Biochemist: A tryptophan stands out at this site, in a helix just before a strand. The target is a bacterial tRNA (cytidine(34)-2'-O)-methyltransferase, and the binder is a nanobody.

Target sequence: MFHLALYHPEIPPNTGNIGRLCLGIGAALHVVHPIAFSMSDKAVRRAGLDYWKHVTIMEHDNEEAFWSWAHGRRVHLYSTHGKHPYTCCKYQKGDVLLFGRETLGLPKALIAEKSAWRIPFTGPIRSLNLSNAVSVVAYEALQQIQPALFTEEP

Starting nanobody: QVQLQESGGGLVQAGGSLRLSCAASGGTLSNYNMGWFRQAPGKEREFVAASNGSGDNTYYADSVRGRFTISRDNAKNTVYLEMNSLKPEDTAVYYCAANEAKYGTRLGTRGYDFWGQGTQVTVSS

A model of the two together, with the target as the first chain:
Amino acid sequence: MFHLALYHPEIPPNTGNIGRLCLGIGAALHVVHPIAFSMSDKAVRRAGLDYWKHVTIMEHDNEEAFWSWAHGRRVHLYSTHGKHPYTCCKYQKGDVLLFGRETLGLPKALIAEKSAWRIPFTGPIRSLNLSNAVSVVAYEALQQIQPALFTEEP
Amino acid sequence: QVQLQESGGGLVQAGGSLRLSCAASGGTLSNYNMGWFRQAPGKEREFVAASNGSGDNTYYADSVRGRFTISRDNAKNTVYLEMNSLKPEDTAVYYCAANEAKYGTRLGTRGYDFWGQGTQVTVSS
Repeated sequence: MFHLALYHPEIPPNTGNIGRLCLGIGAALHVVHPIAFSMSDKAVRRAGLDYWKHVTIMEHDNEEAFWSWAHGRRVHLYSTHGKHPYTCCKYQKGDVLLFGRETLGLPKALIAEKSAWRIPFTGPIRSLNLSNAVSVVAYEALQQIQPALFTEEP
Repeated sequence: QVQLQESGGGLVQAGGSLRLSCAASGGTLSNYNMGWFRQAPGKEREFVAASNGSGDNTYYADSVRGRFTISRDNAKNTVYLEMNSLKPEDTAVYYCAANEAKYGTRLGTRGYDFWGQGTQVTVSS
């Protein structure tokens, strides 16, 4: 399957919602530390409700640990500053989808080095809520990787 | 508090097989996600395999996929790591680890609360 990775997530309910999404689509949740809350916190687990015990989680101690783990994997970054829409990305099994902080997104130096995909929106907002942004991208990736899920039921 | 004890390590020739055991006491295995980790000299402890609390999902590092198998024996309250087609690169101290199932399965060292003392596996060329 593919991986949904959160760079220094800040808001426990967003992380919990994304964990529930991961379970629903067979993805693994990654969290890149430092963060200001515990992944065992009730605020995280309540967003996952009865599902949280089934979620697969990897907590990376820092950015260096994350990139060491990601070595040899395809990593796609998402930013409001990205040049190309996320629908232009070609997704494959095992890909890593990396999302930034709720307040600051991904570091600018990282985006400059590796480039990023953009999630377009038309209204007067700075960005979508993190859990919404992750869901939109994850389902585009899912549709590409498992198109049979999106065919008509007999 | 659950306590974990590894056994079954030793010296084996490349291409050989070995089975590690992790006996749990002070807790019921089905209430815990279980993981195997390893640490070669001078390296960080790395993920090898995991089994969720119900035992119906297993996870493997890419370097061991297809060669290693994690399994559980609830009657013996024991988790196993069956290692086949061993390579010199598999030489390490192997650790068993656990966290309560309600916190989700971890694929890295962070989030595991309980650790065994480790067992040495040495693969000679």

How should I read the results?

Structural biologist: Structures and binding effects alike are computed predictions, with no experimental measurements behind them. Numbering is sequential along each chain rather than by an antibody scheme. Every mutation is in the nanobody's CDR3, and each variant is compared with the incumbent, the best design so far.

Biochemist: Gly104 grazes the target's Trp52, Lys53, Val55 and Ile57. What does p.Gly104Ile do?

Structural biologist: It is expected to be a weaker binder. No reliable pose emerges, perhaps because a branched side chain needs more room than is available.

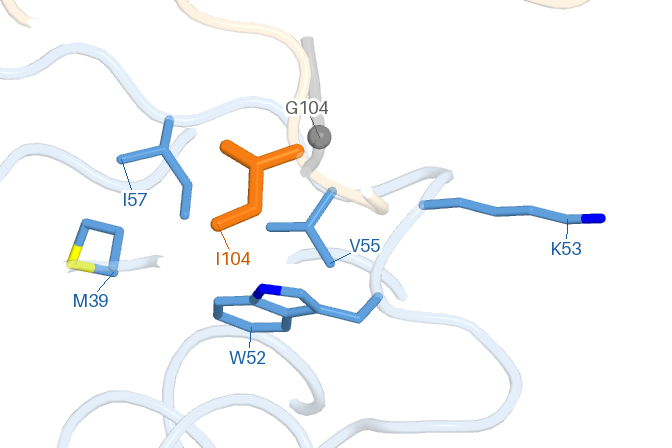
The p.Gly104Ile site near target Trp52, Lys53, Val55 and Ile57, with the old residue gray, the new one orange and the target blue. In every panel, a dashed line is a polar contact in that particular model; a bond that most other predictions lack is treated as absent in the text.

Biochemist: And the more flexible p.Gly104Met, beside those same residues?

Structural biologist: That is inferior by the score, and its placement is uncertain. Flexibility apparently does not make up for bulk.

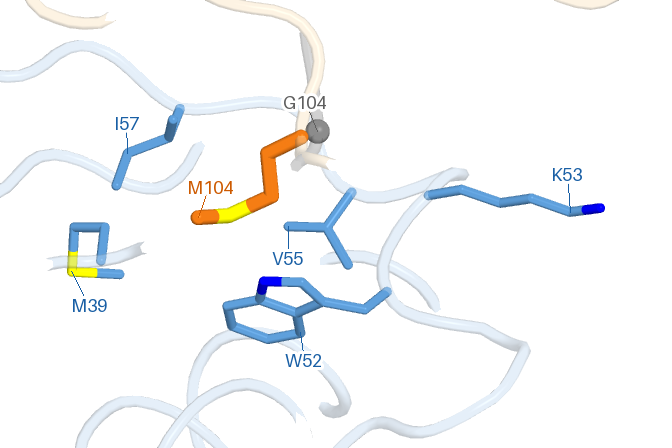
The p.Gly104Met site with target Met39, Trp52, Lys53, Val55 and Ile57.

Biochemist: Arg110 rests against the target's His33 and Glu59 and forms a salt bridge with its Asp61. How does p.Arg110Lys fare?

Structural biologist: Weaker binding is expected, with no dependable pose. Lysine keeps the charge, so arginine's reach and flat, hydrogen-bonding tip probably matter.

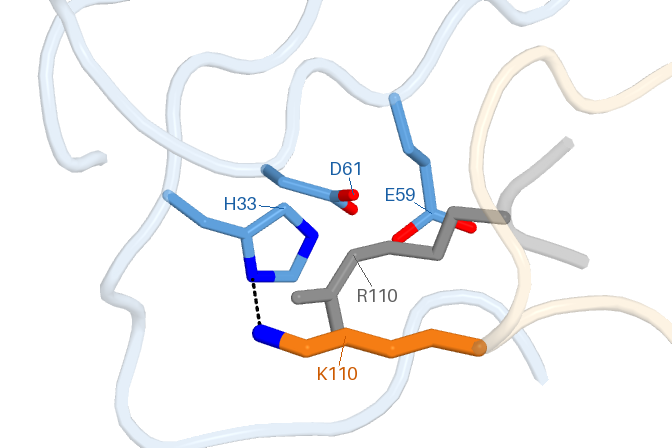
The p.Arg110Lys site with target His33, Glu59 and Asp61.

Biochemist: Leu107 lies against the target's Thr56 and hydrogen-bonds to its Ile57, backbone to backbone. What about p.Leu107Glu?

Structural biologist: The variant is far inferior by the score and cannot be placed confidently. A carboxylate likely suits this spot poorly compared with leucine's nonpolar shape.

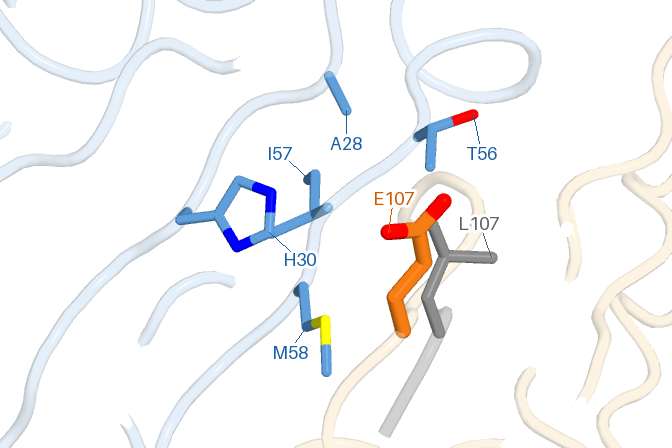
The p.Leu107Glu site with target Thr56, Ile57 and Met58.

Biochemist: Back at the glycine that skirts the target's Trp52, what does the polar p.Gly104Asn give?

Structural biologist: An expected weaker binder, without a trustworthy pose. Polar and nonpolar replacements both lose, suggesting a constraint on space or backbone shape.

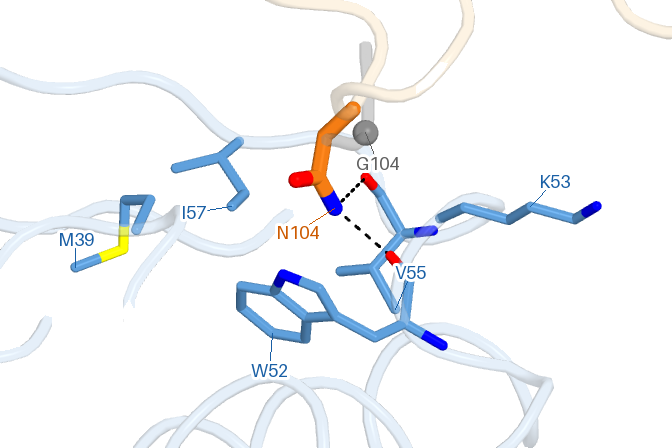
The p.Gly104Asn site with target Trp52, Lys53, Val55 and Ile57.

Biochemist: Gly108 only brushes the target's Met58. What happens with p.Gly108Ser?

Structural biologist: It is expected to be a stronger binder and becomes the incumbent. Ser108 sits against the target's Met58 and Glu59 and hydrogen-bonds to the Glu59 backbone. A small polar group plausibly fastens the loop farther along the strand.

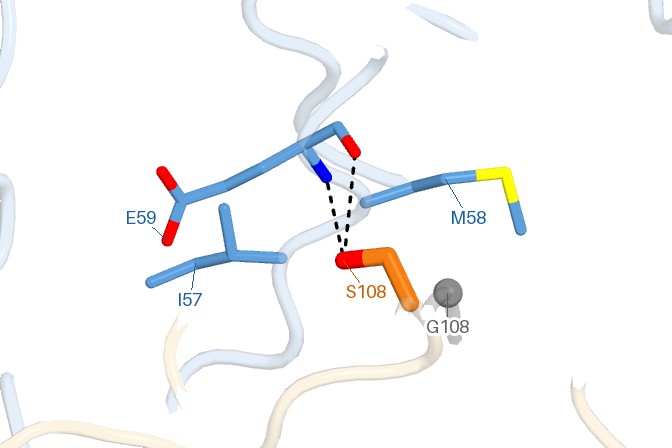
The p.Gly108Ser site with target Ile57, Met58 and Glu59.

Biochemist: Leu107 now touches the target's Met58 and keeps its backbone bond to Ile57. How about p.Leu107Val?

Structural biologist: Much weaker binding is expected, and the pose is unresolved. Being nonpolar seems insufficient: valine is shorter and branches closer to the backbone than leucine.

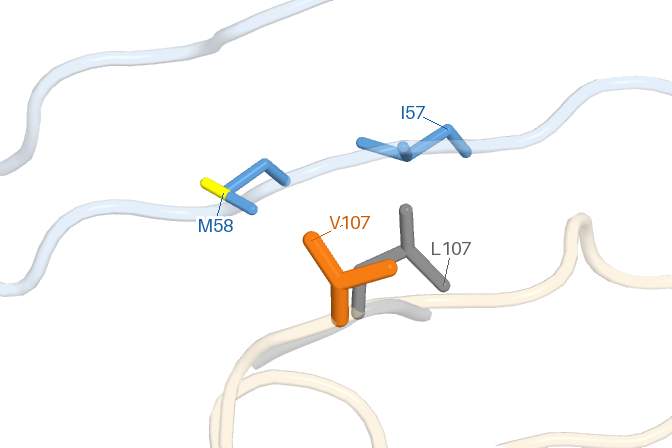
The p.Leu107Val variant laid onto the earlier design's pose, with target Ile57 and Met58.

Biochemist: Arg106 contacts the target's Ile57 and Glu59, making a salt bridge with the latter. What does p.Arg106Ile do?

Structural biologist: By the score it is far inferior, and no convincing complex results. Isoleucine cannot pair with the glutamate, which probably costs an anchor.

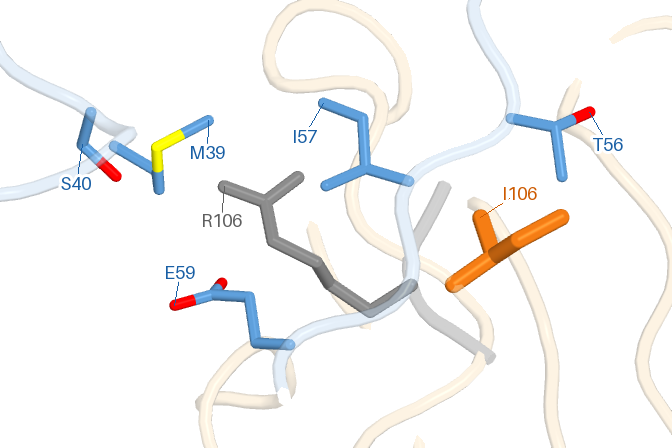
The p.Arg106Ile site with target Met39, Ile57 and Glu59.

Biochemist: Thr105 makes backbone hydrogen bonds with the target's Val55 and Ile57. What comes of p.Thr105Phe?

Structural biologist: It is superior by the score and is carried forward. Phe105 keeps those bonds and adds contact with the target's Thr56, so the ring may cover more surface. The nanobody's Tyr59, in CDR2, trades packing on Thr56 for Met58. Its Arg106 stops packing on the target's Glu59 but gains contact with Met39, including a hydrogen bond to that backbone.

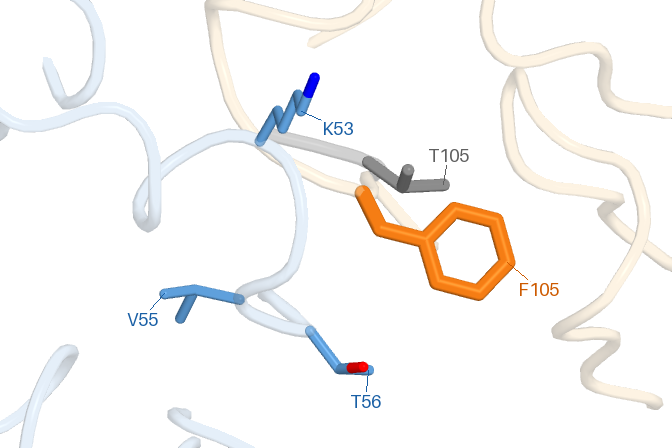
The p.Thr105Phe site with target Lys53, Val55 and Thr56.

Biochemist: Ala101 has only a glancing contact with the target's Lys53. And p.Ala101Glu?

Structural biologist: Expected to be a stronger binder, it takes over as incumbent. Glu101 lies against that lysine, though the nanobody's Tyr59 leaves the target's Met58. Opposite charges probably help, even without a predicted salt bridge.

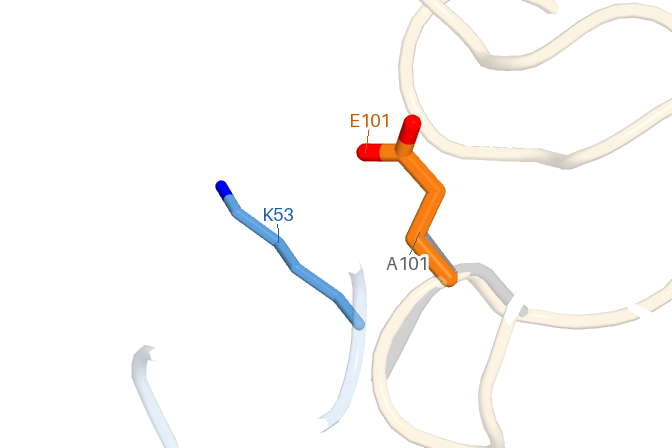
The p.Ala101Glu site with target Lys53.

Biochemist: Lys102 sits near a like charge, the target's Arg45. What does p.Lys102Ile bring?

Structural biologist: The result is far inferior by the score. Ile102 finds no steady contact, and the pose shifts. In CDR2, Asp56 hydrogen-bonds to the target's His54, and Asn57 to the backbone of His54 and Val55. Meanwhile Glu101 loses the target's Lys53, and Phe105 loses its Val55 and Thr56. Lysine's own contacts do not explain this; it may support the loop's shape.

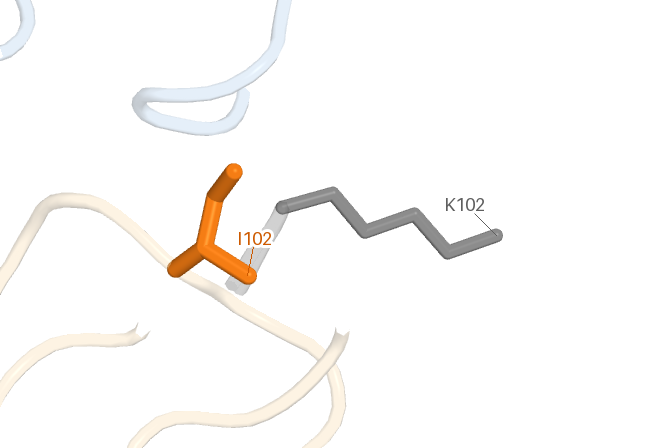
The p.Lys102Ile site, with the old binder laid onto the new pose and no target residue close enough to draw.

Biochemist: With Glu101 resting on the target's Lys53, how does p.Glu101Lys compare?

Structural biologist: It is expected to be a weaker binder. Two positive charges now sit close together, and repulsion likely outweighs the gains: the nanobody's Tyr59 touching the target's Met58, and Arg106 hydrogen-bonding to the target's Ser40.

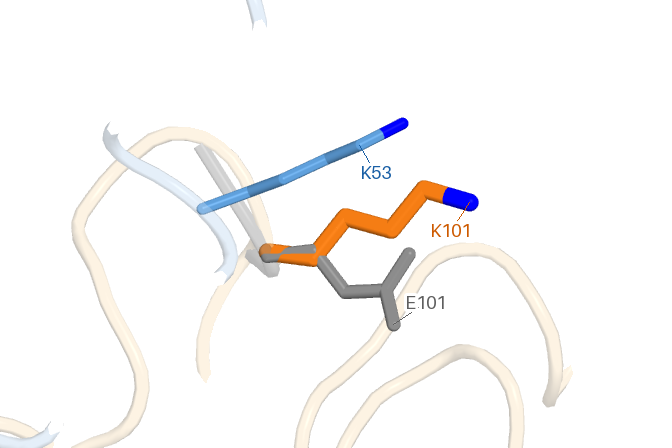
The p.Glu101Lys site with target Lys53.

Biochemist: Gly104 still lightly touches the target's Trp52, Lys53, Val55 and Ile57. What about p.Gly104Ala?

Structural biologist: That is expected to be a much weaker binder. Ala104 meets the target's Ile57, but Glu101 loses the target's Lys53 and Arg106 loses its bond to the Met39 backbone. With even a methyl group costly, the loop seems to need glycine's compactness or backbone freedom.

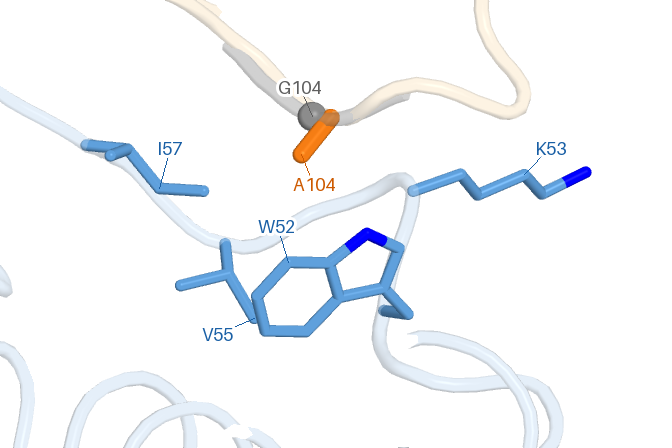
The p.Gly104Ala site with target Trp52, Lys53, Val55 and Ile57.

Biochemist: Gly111 just reaches the target's Glu59. How does p.Gly111Trp do?

Structural biologist: It is far inferior by the score, with no credible pose. The large indole may crowd the interface or distort the loop.

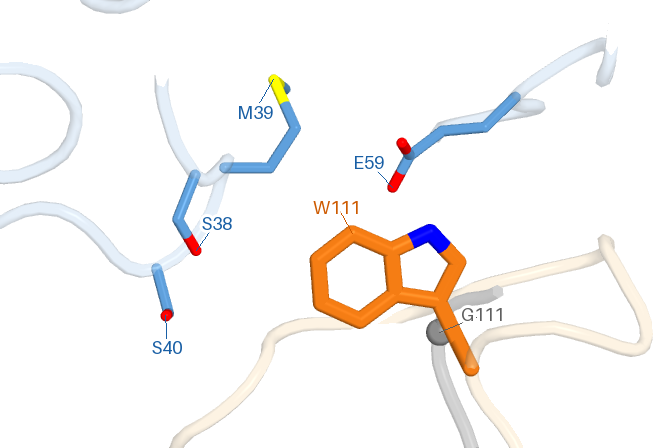
The p.Gly111Trp site with target Ser38, Met39, Ser40 and Glu59.

Biochemist: Phe105 covers the target's Thr56 and bonds to the backbone of Val55 and Ile57. What about p.Phe105Ile?

Structural biologist: Weaker binding is expected. Ile105 keeps the backbone bonds but touches the target's His54 instead of Thr56. Ser108 regains contact with the target's Met58, while Arg106 loses its bond to the Met39 backbone. The ring appears to fit better than branched isoleucine or threonine.

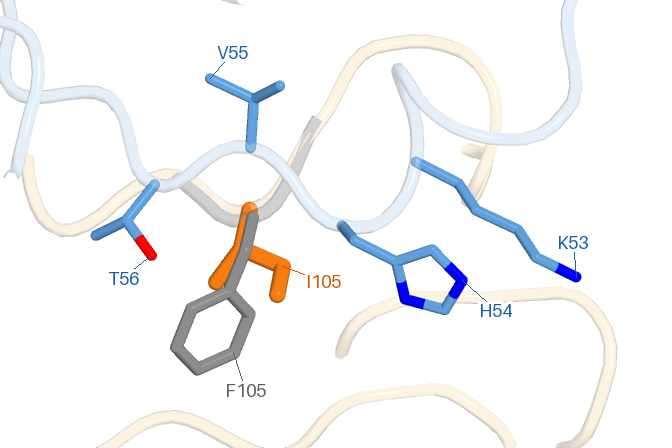
The p.Phe105Ile site with target Lys53, His54, Val55 and Thr56.

Biochemist: Which design comes out best?

Structural biologist: The one combining p.Gly108Ser, p.Thr105Phe and p.Ala101Glu. It is far superior to the start by the score, and its predicted interface is confident.

Final nanobody: QVQLQESGGGLVQAGGSLRLSCAASGGTLSNYNMGWFRQAPGKEREFVAASNGSGDNTYYADSVRGRFTISRDNAKNTVYLEMNSLKPEDTAVYYCAANEEKYGFRLSTRGYDFWGQGTQVTVSS

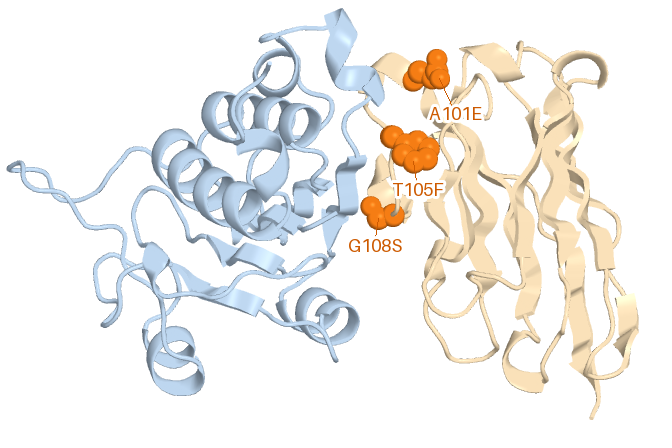
The final complex, with the target pale blue, the binder pale orange and the side chains that differ from the start as orange spheres.

Biochemist: So what does this target want from a binder?

Structural biologist: The predictions favor a CDR3 whose backbone, at 105 and 107, pairs with the target's Val55 and Ile57. Along that stretch they prefer an aromatic ring at 105, leucine at 107 and a small hydrogen-bonding serine at 108. Arginines at 106 and 110 answer the target's Glu59 and Asp61, and glutamate at 101 suits its Lys53. Tyr103 lies against the target's Ser40 and Arg45, and framework Asp62 pairs with its Arg73, though neither is tested by mutation.

The predictions disfavor adding a side chain at 104, great bulk at 111, a positive charge at 101, glutamate or valine at 107, and replacing either arginine. They also favor lysine over isoleucine at 102, despite the like charge nearby.